# Redesigning an antibody against a bacterial cytoplasmic protein

The target is a bacterial cytoplasmic protein: MLENTLEKIAEKILTLDEASLASLWEQYKLKMEKFQPTREWERSVIVFFIINSVRVKNHIFNERIIQHQQHGETRPEEPAPKGKPNLKLVK

The starting antibody Fv has heavy (HC) and light (LC) chains, each numbered sequentially: VH: EVQLVESGAEVKKPGSSVKVSCKASGDSFDGSRISWVRQAPGQGLEWMGGINLLLDKTNYAQKFQGRVTITADESTSTAYMELSSLRSEDTAVYYCARHLSSGYSEYGRQVTKVVWGQGTTVTVSS VL: QSALTQPASVSGSLGQSVTISCTGSSSNNLGSSIVSWYQQHPGKAPNLMIYDGIRAFGVSNRFSGSKSGNTASLTISGLQAEDEADYYCSSTSPSLITVFGGGTKLTVL

A model of the two together, with the target as the first chain:
Amino acid sequence: MLENTLEKIAEKILTLDEASLASLWEQYKLKMEKFQPTREWERSVIVFFIINSVRVKNHIFNERIIQHQQHGETRPEEPAPKGKPNLKLVK
Amino acid sequence: EVQLVESGAEVKKPGSSVKVSCKASGDSFDGSRISWVRQAPGQGLEWMGGINLLLDKTNYAQKFQGRVTITADESTSTAYMELSSLRSEDTAVYYCARHLSSGYSEYGRQVTKVVWGQGTTVTVSS
Amino acid sequence: QSALTQPASVSGSLGQSVTISCTGSSSNNLGSSIVSWYQQHPGKAPNLMIYDGIRAFGVSNRFSGSKSGNTASLTISGLQAEDEADYYCSSTSPSLITVFGGGTKLTVL
Repeated sequence: MLENTLEKIAEKILTLDEASLASLWEQYKLKMEKFQPTREWERSVIVFFIINSVRVKNHIFNERIIQHQQHGETRPEEPAPKGKPNLKLVK
Repeated sequence: EVQLVESGAEVKKPGSSVKVSCKASGDSFDGSRISWVRQAPGQGLEWMGGINLLLDKTNYAQKFQGRVTITADESTSTAYMELSSLRSEDTAVYYCARHLSSGYSEYGRQVTKVVWGQGTTVTVSS
Repeated sequence: QSALTQPASVSGSLGQSVTISCTGSSSNNLGSSIVSWYQQHPGKAPNLMIYDGIRAFGVSNRFSGSKSGNTASLTISGLQAEDEADYYCSSTSPSLITVFGGGTKLTVL
């Protein structure tokens, strides 16, 4: 049940546009920054990092989309194993 | 293919209300942000408000606060905008727009898309 | 009192480049907002060109967007007759409030 629930949450989050993700990110960042020794605060930290990881993943993909759009066509990108993505807080 | 179909044109008298519908097809409706944007004849685009179904949030432009109500019915994939206390200056084309997030493309790349309805002309005259 | 400031019109000759600016205000700072660019031909719904600096699906690589501080720019290179249209910027804040610029009429000479 937990794994299935996590997959459903991931699918729903993937449908959010960047403005919606930024809204959630701001909301939960503020909650996380106000430390409280409560379970509610711990849940907020978990939610924040879930949202932040999605924004980082989107940033990585969007950089690749920009590269393809700048070339004016879609091409197979077999031989472009660059360095690892930047896994910092986005925005 | 994702499409938005709006309800038909309306002619209204001042003081009445209008409710425009916007029916979506294609993707799941629950992850979308739906915006309502109007354009008076010869004028620019004006954002009225929007609804985000997954976040359970509805936001209105200050100008329309108290006159506009935006709702949605997920079971029918239909959003609604109701504008009350109509005046002649509310004569405009009313668009719905659906923000589809950075979803997957055929090649696994994220693609940002905004789908617009065809527009609903509302004419307010006595 | 416009939330976002755009020039009323710009013009350019076929094959040239043109840049349309969009400047936020003190209450609508673009630095923390998602900025979008829309093209609108007469009698038609707007069409998304740029979202947060990324070209929308199907948009020509002649269109590009950038943002620096409180100013965003749409650049159209290799101007074509079909580029003649109205162009609007918008910003969406983390509070999910959207505002539009006043629009810019692009004339291709």

All structures and binding outcomes here are computed predictions, not measurements.

## Round 1

HC D30Q + HC K57R is predicted to bind about as well as the start, which remains the parent sequence. Glutamine gives up a salt bridge to target K12, while arginine keeps lysine's hydrogen bonds to target S23 and Q27. That bridge appears dispensable.

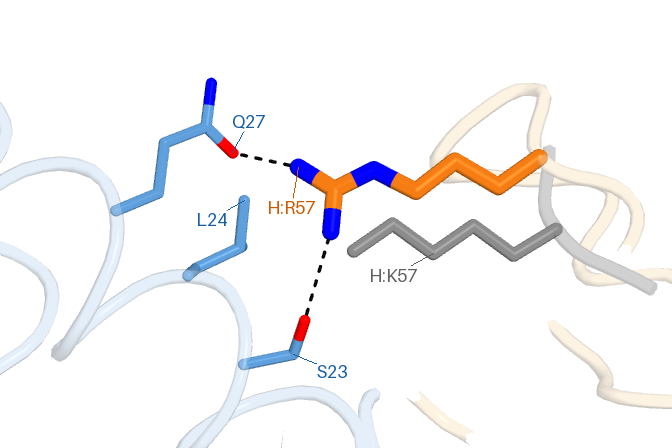
HC K57R near target S23, L24 and Q27, with the old side chain gray, the new one orange and target residues blue. The close-ups each come from a single predicted structure, whose polar contacts are dashed; the text follows the consensus of the predictions, so the two can differ.

## Round 2

HC S102Y + LC I34M is predicted to bind worse and is dropped. Tyrosine, like serine, only grazes the target, and methionine still rests against target E18 and A19. However, the antibody shifts, and LC Y51 loses its hydrogen bonds to target D17, E18 and A19, a plausible cause.

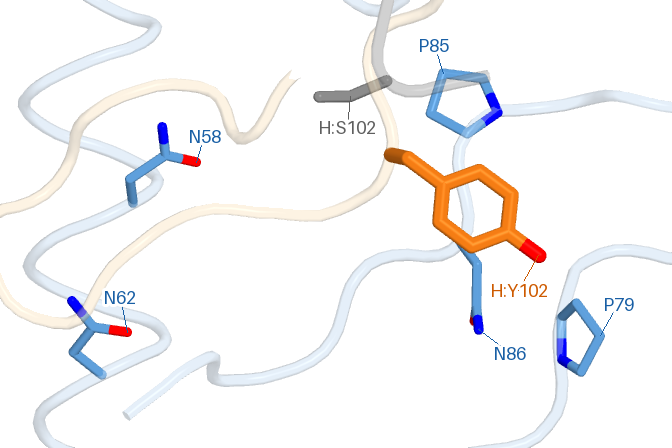
HC S102Y with target N58, N62 and P85.

## Round 3

Predicted binding is far worse with LC A56T + LC L96H, so neither stays. LC A56 has no lasting contact, whereas LC L96 lies against target A19 and S23. Polar histidine may fit that spot poorly, but the variant has no reliable pose to check.

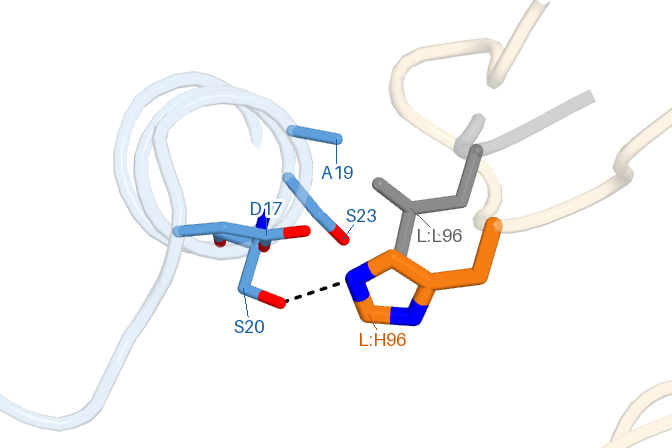
LC L96H with target A19, S20 and S23.

## Round 4

HC N52I + HC L55F is predicted to bind better and becomes the parent sequence. Isoleucine trades a hydrogen bond to target S20 for packing against S20 and L24. Phenylalanine reaches target L24, Y28, V47 and I51, where leucine covers S20 and L24. This largely hydrophobic patch seems to reward more nonpolar surface, though neither change is tested alone.

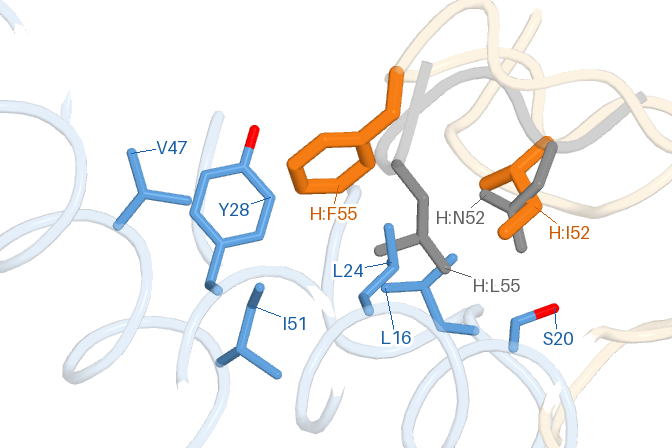
HC N52I + HC L55F near target S20, L24 and Y28, with the old binder overlaid on the new pose.

## Round 5

HC K57Q + HC S101T + HC E106Y leaves predicted binding about level and is not kept. Glutamine holds the hydrogen bond to target Q27 but loses S23, and threonine adds one to the target L16 backbone. HC 106 exchanges a bond to target Q69 and contact with R75 for packing on Q69. These trades may cancel.

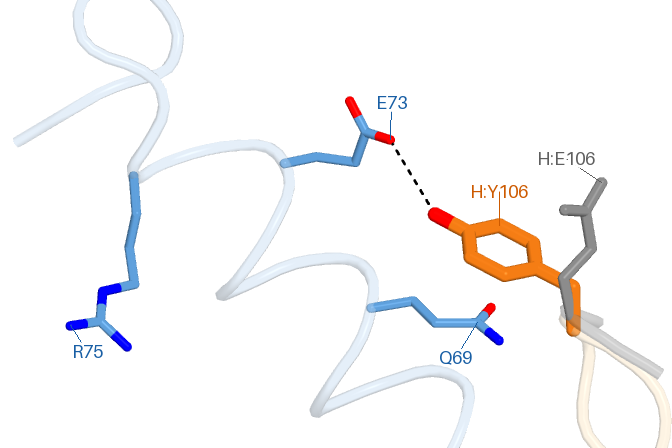
HC E106Y with target Q69, E73 and R75.

## Round 6

HC F55L + HC Y107G + HC Q110L is predicted to bind worse, and the parent sequence stands. HC 55 retreats to target L24 alone, and glycine loses target E78. HC 110 swaps a hydrogen bond to target N58 for packing against F61, N62 and I65. The new packing apparently cannot offset the losses.

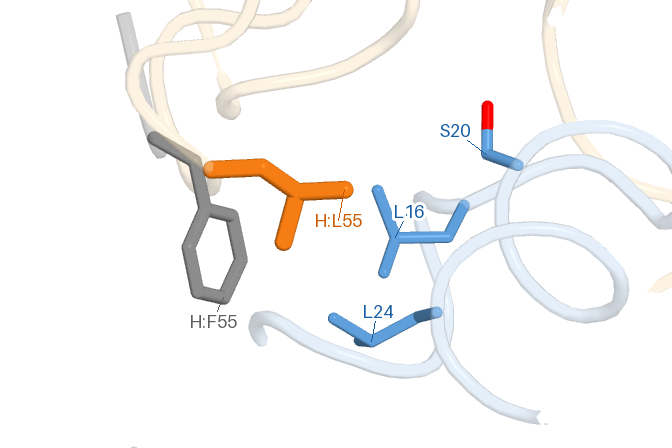
HC F55L near target L16, S20 and L24, with the old binder overlaid on the new pose.

## Round 7

With HC K57A + HC H99V, predicted binding hardly moves, and neither is adopted. Alanine forfeits the hydrogen bonds to target S23 and Q27, while valine sits against target D17 as histidine does. Those bonds probably add little, as is common where water competes for polar groups.

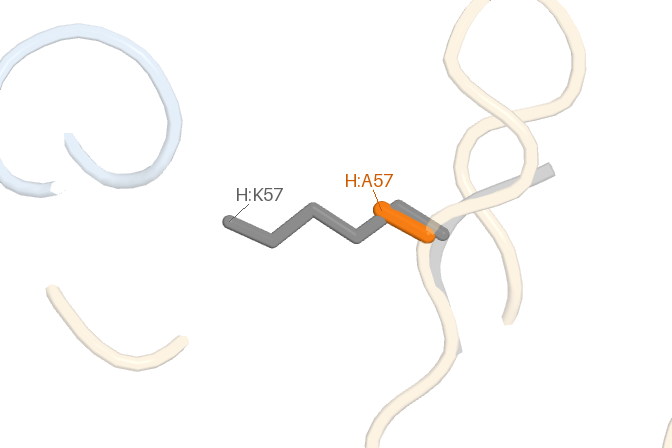
HC K57A, with the old binder overlaid on the new pose.

## Round 8

HC F29I + HC S101R + HC T112Y is predicted to bind better, and all three carry forward. Arginine keeps serine's backbone bond with target T15 and adds hydrogen bonds to N58 and N62, despite the nearby positive charge of target K57.

Tyrosine replaces an unengaged threonine, resting on target D17 and bonding to N62, while HC I29 has no lasting contact. The longer reach at HC 101 and 112 likely helps, even as HC F55 slips off target V47 and I51.

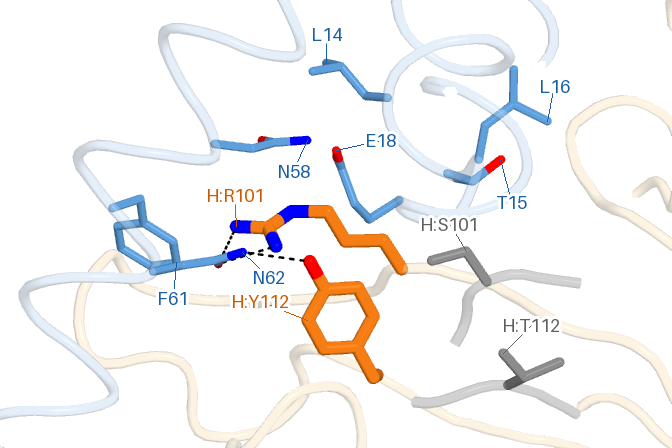
HC S101R + HC T112Y with target T15, N58 and N62.

## Round 9

HC H99Y + HC R101N worsens predicted binding and is discarded. Tyrosine firms up a faint contact with target D17. Asparagine, however, replaces arginine's bonds to target T15, N58 and N62 with one to the L14 backbone, and looks too short to span the site.

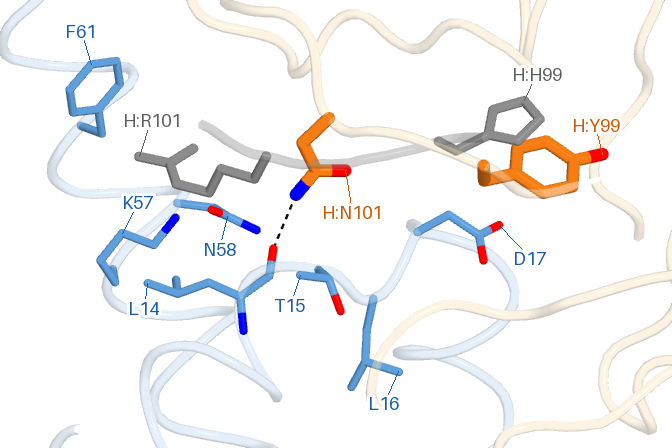
HC H99Y + HC R101N with target L14, T15, D17 and N58.

## Round 10

HC D30S + LC P94L is predicted to bind much like the parent sequence, which stays. Serine hydrogen-bonds to target K12, and HC E74 takes over the salt bridge, perhaps compensating. Leucine moves the packing at LC 94 from target E26 to A22 and preserves the backbone bond to S23.

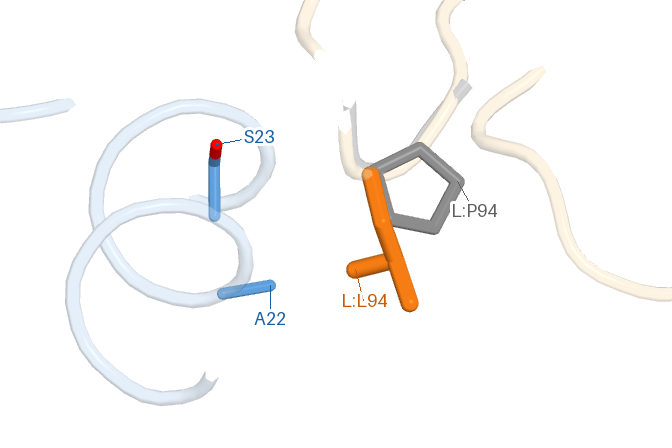
LC P94L near target A22 and S23, with the old binder overlaid on the new pose.

## Round 11

HC D30S + LC I34Y + LC P94L also makes little predicted difference and is set aside. The repeated changes behave as before. Tyrosine extends isoleucine's contacts with target E18 and A19 to A22 and K82, while LC T92 loses target A19. Touching more residues brings no clear benefit here.

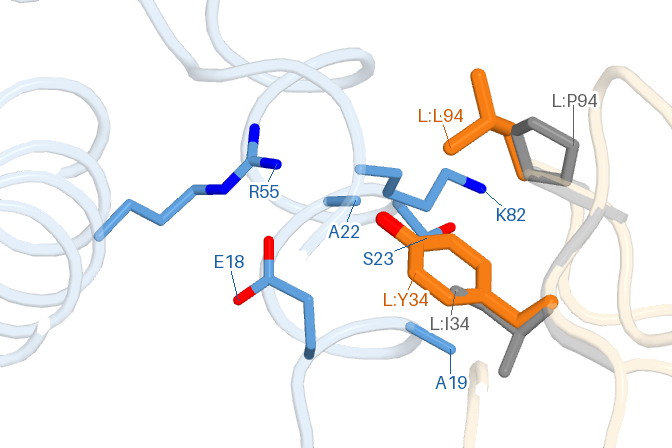
LC I34Y + LC P94L near target E18, A19, A22 and K82, with the old binder overlaid on the new pose.

## Round 12

Predicted binding is worse for HC R101N + LC I54N + LC F57S, so none is retained. HC N101 holds target T15 but misses N58 and N62, and LC N54 loses isoleucine's packing against target N62 and I66. Either loss could matter. LC 57 stays out of contact.

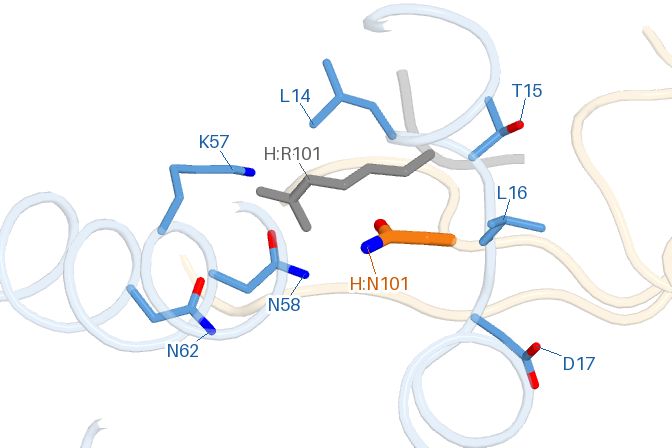
HC R101N with target T15, N58 and N62.

## Round 13

HC I52K + HC E106Y + HC Y112N is predicted to bind far worse and is rejected. No dependable pose emerges, so explanations are tentative. Lysine brings a charge where isoleucine meets target S20 and L24, and asparagine removes the tyrosine spanning target D17 and N62. HC E106 has no stable contact to lose.

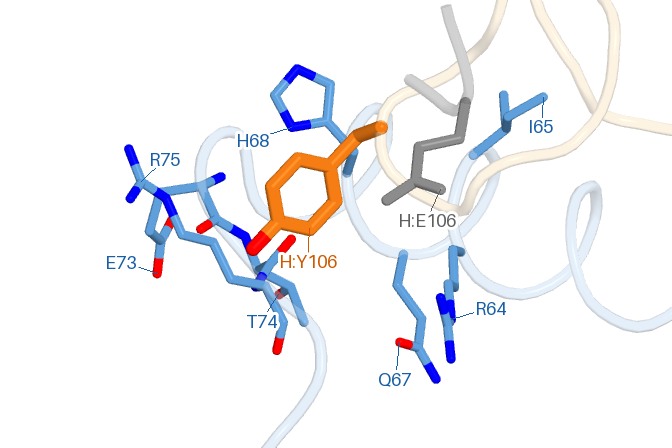
HC E106Y near target R64, I65 and H68, with the variant overlaid on the earlier pose.

## Round 14

HC S105D + LC I34Y + LC P94N is predicted to bind better, giving a new parent sequence. Asparagine keeps proline's contacts and adds a hydrogen bond to target E26. Tyrosine gains target A22, and HC Y112 picks up a bond to target E18.

HC 105 makes no steady contact either way. Since LC I34Y brings no clear gain in round 11, the improvement may depend on its companions.

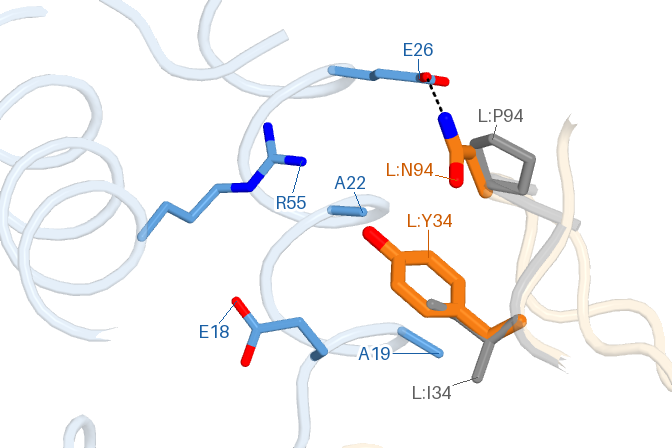
LC I34Y + LC P94N with target E18, A19, A22 and E26.

## Round 15

HC R101P + HC Y107G + LC S93G is predicted to bind worse and goes no further. Proline, lacking a backbone NH and a polar tip, touches target T15 but loses arginine's hydrogen bonds. HC G107 gives up packing against target H68, which may add to the cost. LC 93 remains unengaged.

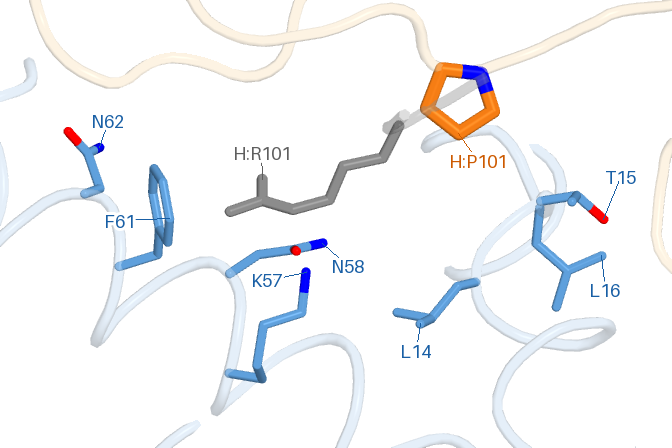
HC R101P with target T15, N58 and N62.

## Round 16

With HC S32F + HC R101Q + LC G53T, predicted binding is worse, and the parent sequence holds. Glutamine retains the backbone bond with target T15 but loses N58 and N62, while HC Y112 loses its bonds to target E18 and N62. These losses are the likelier cause, as the other two positions at most brush the target.

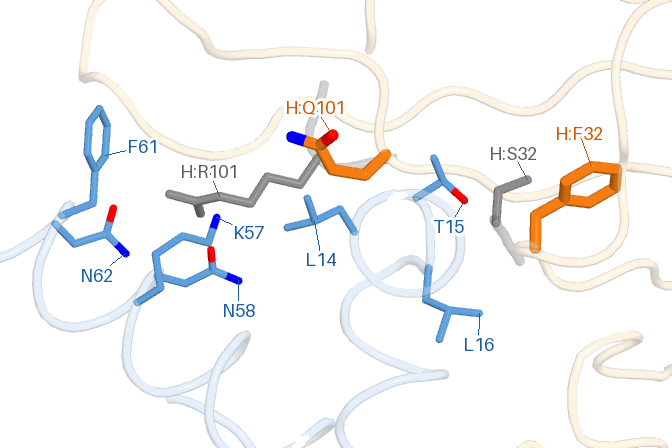
HC S32F + HC R101Q with target T15, L16, N58 and N62.

## Round 17

HC R101N + LC Y34I is predicted to bind worse and is left behind. Asparagine again falls short of target N58 and N62, isoleucine gives up target A22, and HC Y112 loses its bond to target E18. Both changes may contribute.

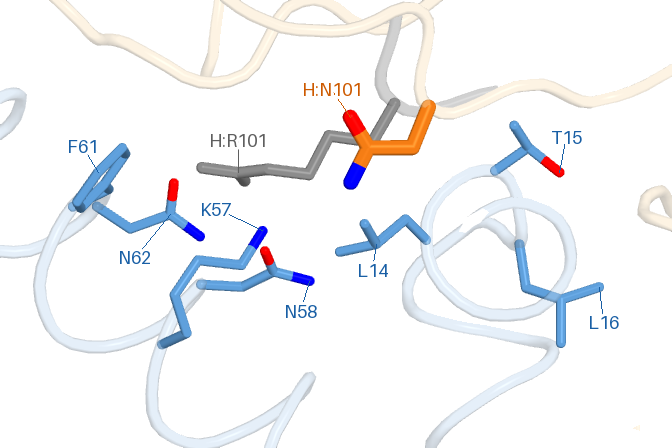
HC R101N with target T15, K57, N58 and N62.

## What the predictions favor

The best design comes from round 14 and is predicted to bind far better than the start: VH: EVQLVESGAEVKKPGSSVKVSCKASGDSIDGSRISWVRQAPGQGLEWMGGIILLFDKTNYAQKFQGRVTITADESTSTAYMELSSLRSEDTAVYYCARHLRSGYDEYGRQVYKVVWGQGTTVTVSS VL: QSALTQPASVSGSLGQSVTISCTGSSSNNLGSSYVSWYQQHPGKAPNLMIYDGIRAFGVSNRFSGSKSGNTASLTISGLQAEDEADYYCSSTSNSLITVFGGGTKLTVL

It carries HC F29I + HC N52I + HC L55F + HC S101R + HC S105D + HC T112Y + LC I34Y + LC P94N.

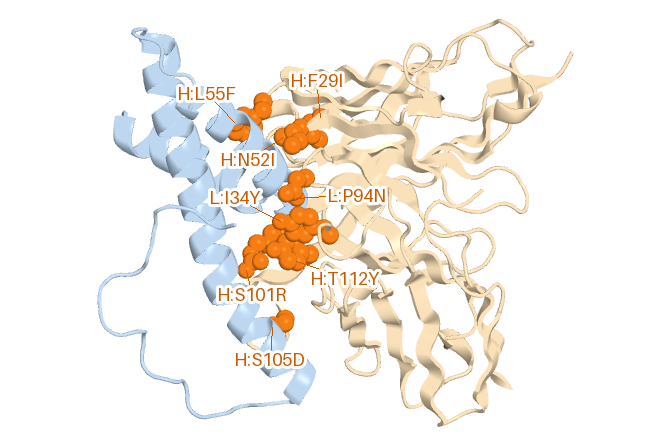
The final complex, with the target pale blue, the binder pale orange and side chains that differ from the start as orange spheres.

On the heavy chain, the predictions favor hydrophobic side chains at HC 52 and 55, facing target L24 and Y28. They also favor long hydrogen-bonding residues: HC R101 linking target T15, N58 and N62, and HC Y112 linking target E18 and N62. Every variant replacing that arginine fares worse, though each carries other changes too.

Around target D17 to E26, the modelled interface combines a salt bridge from HC R33, hydrogen bonds from LC Y51 and LC N94, and packing from LC Y34 and LC L96. Nonpolar LC I54 covers target I65 and I66. HC 30 and HC 57 appear tolerant of change.

The predictions argue against shortening HC 101 or stripping the aromatic rings from HC 55, 107 and 112. Charge at HC 52 and a polar ring at LC 96 deserve particular caution, since each belongs to a combination with a steep predicted loss of binding.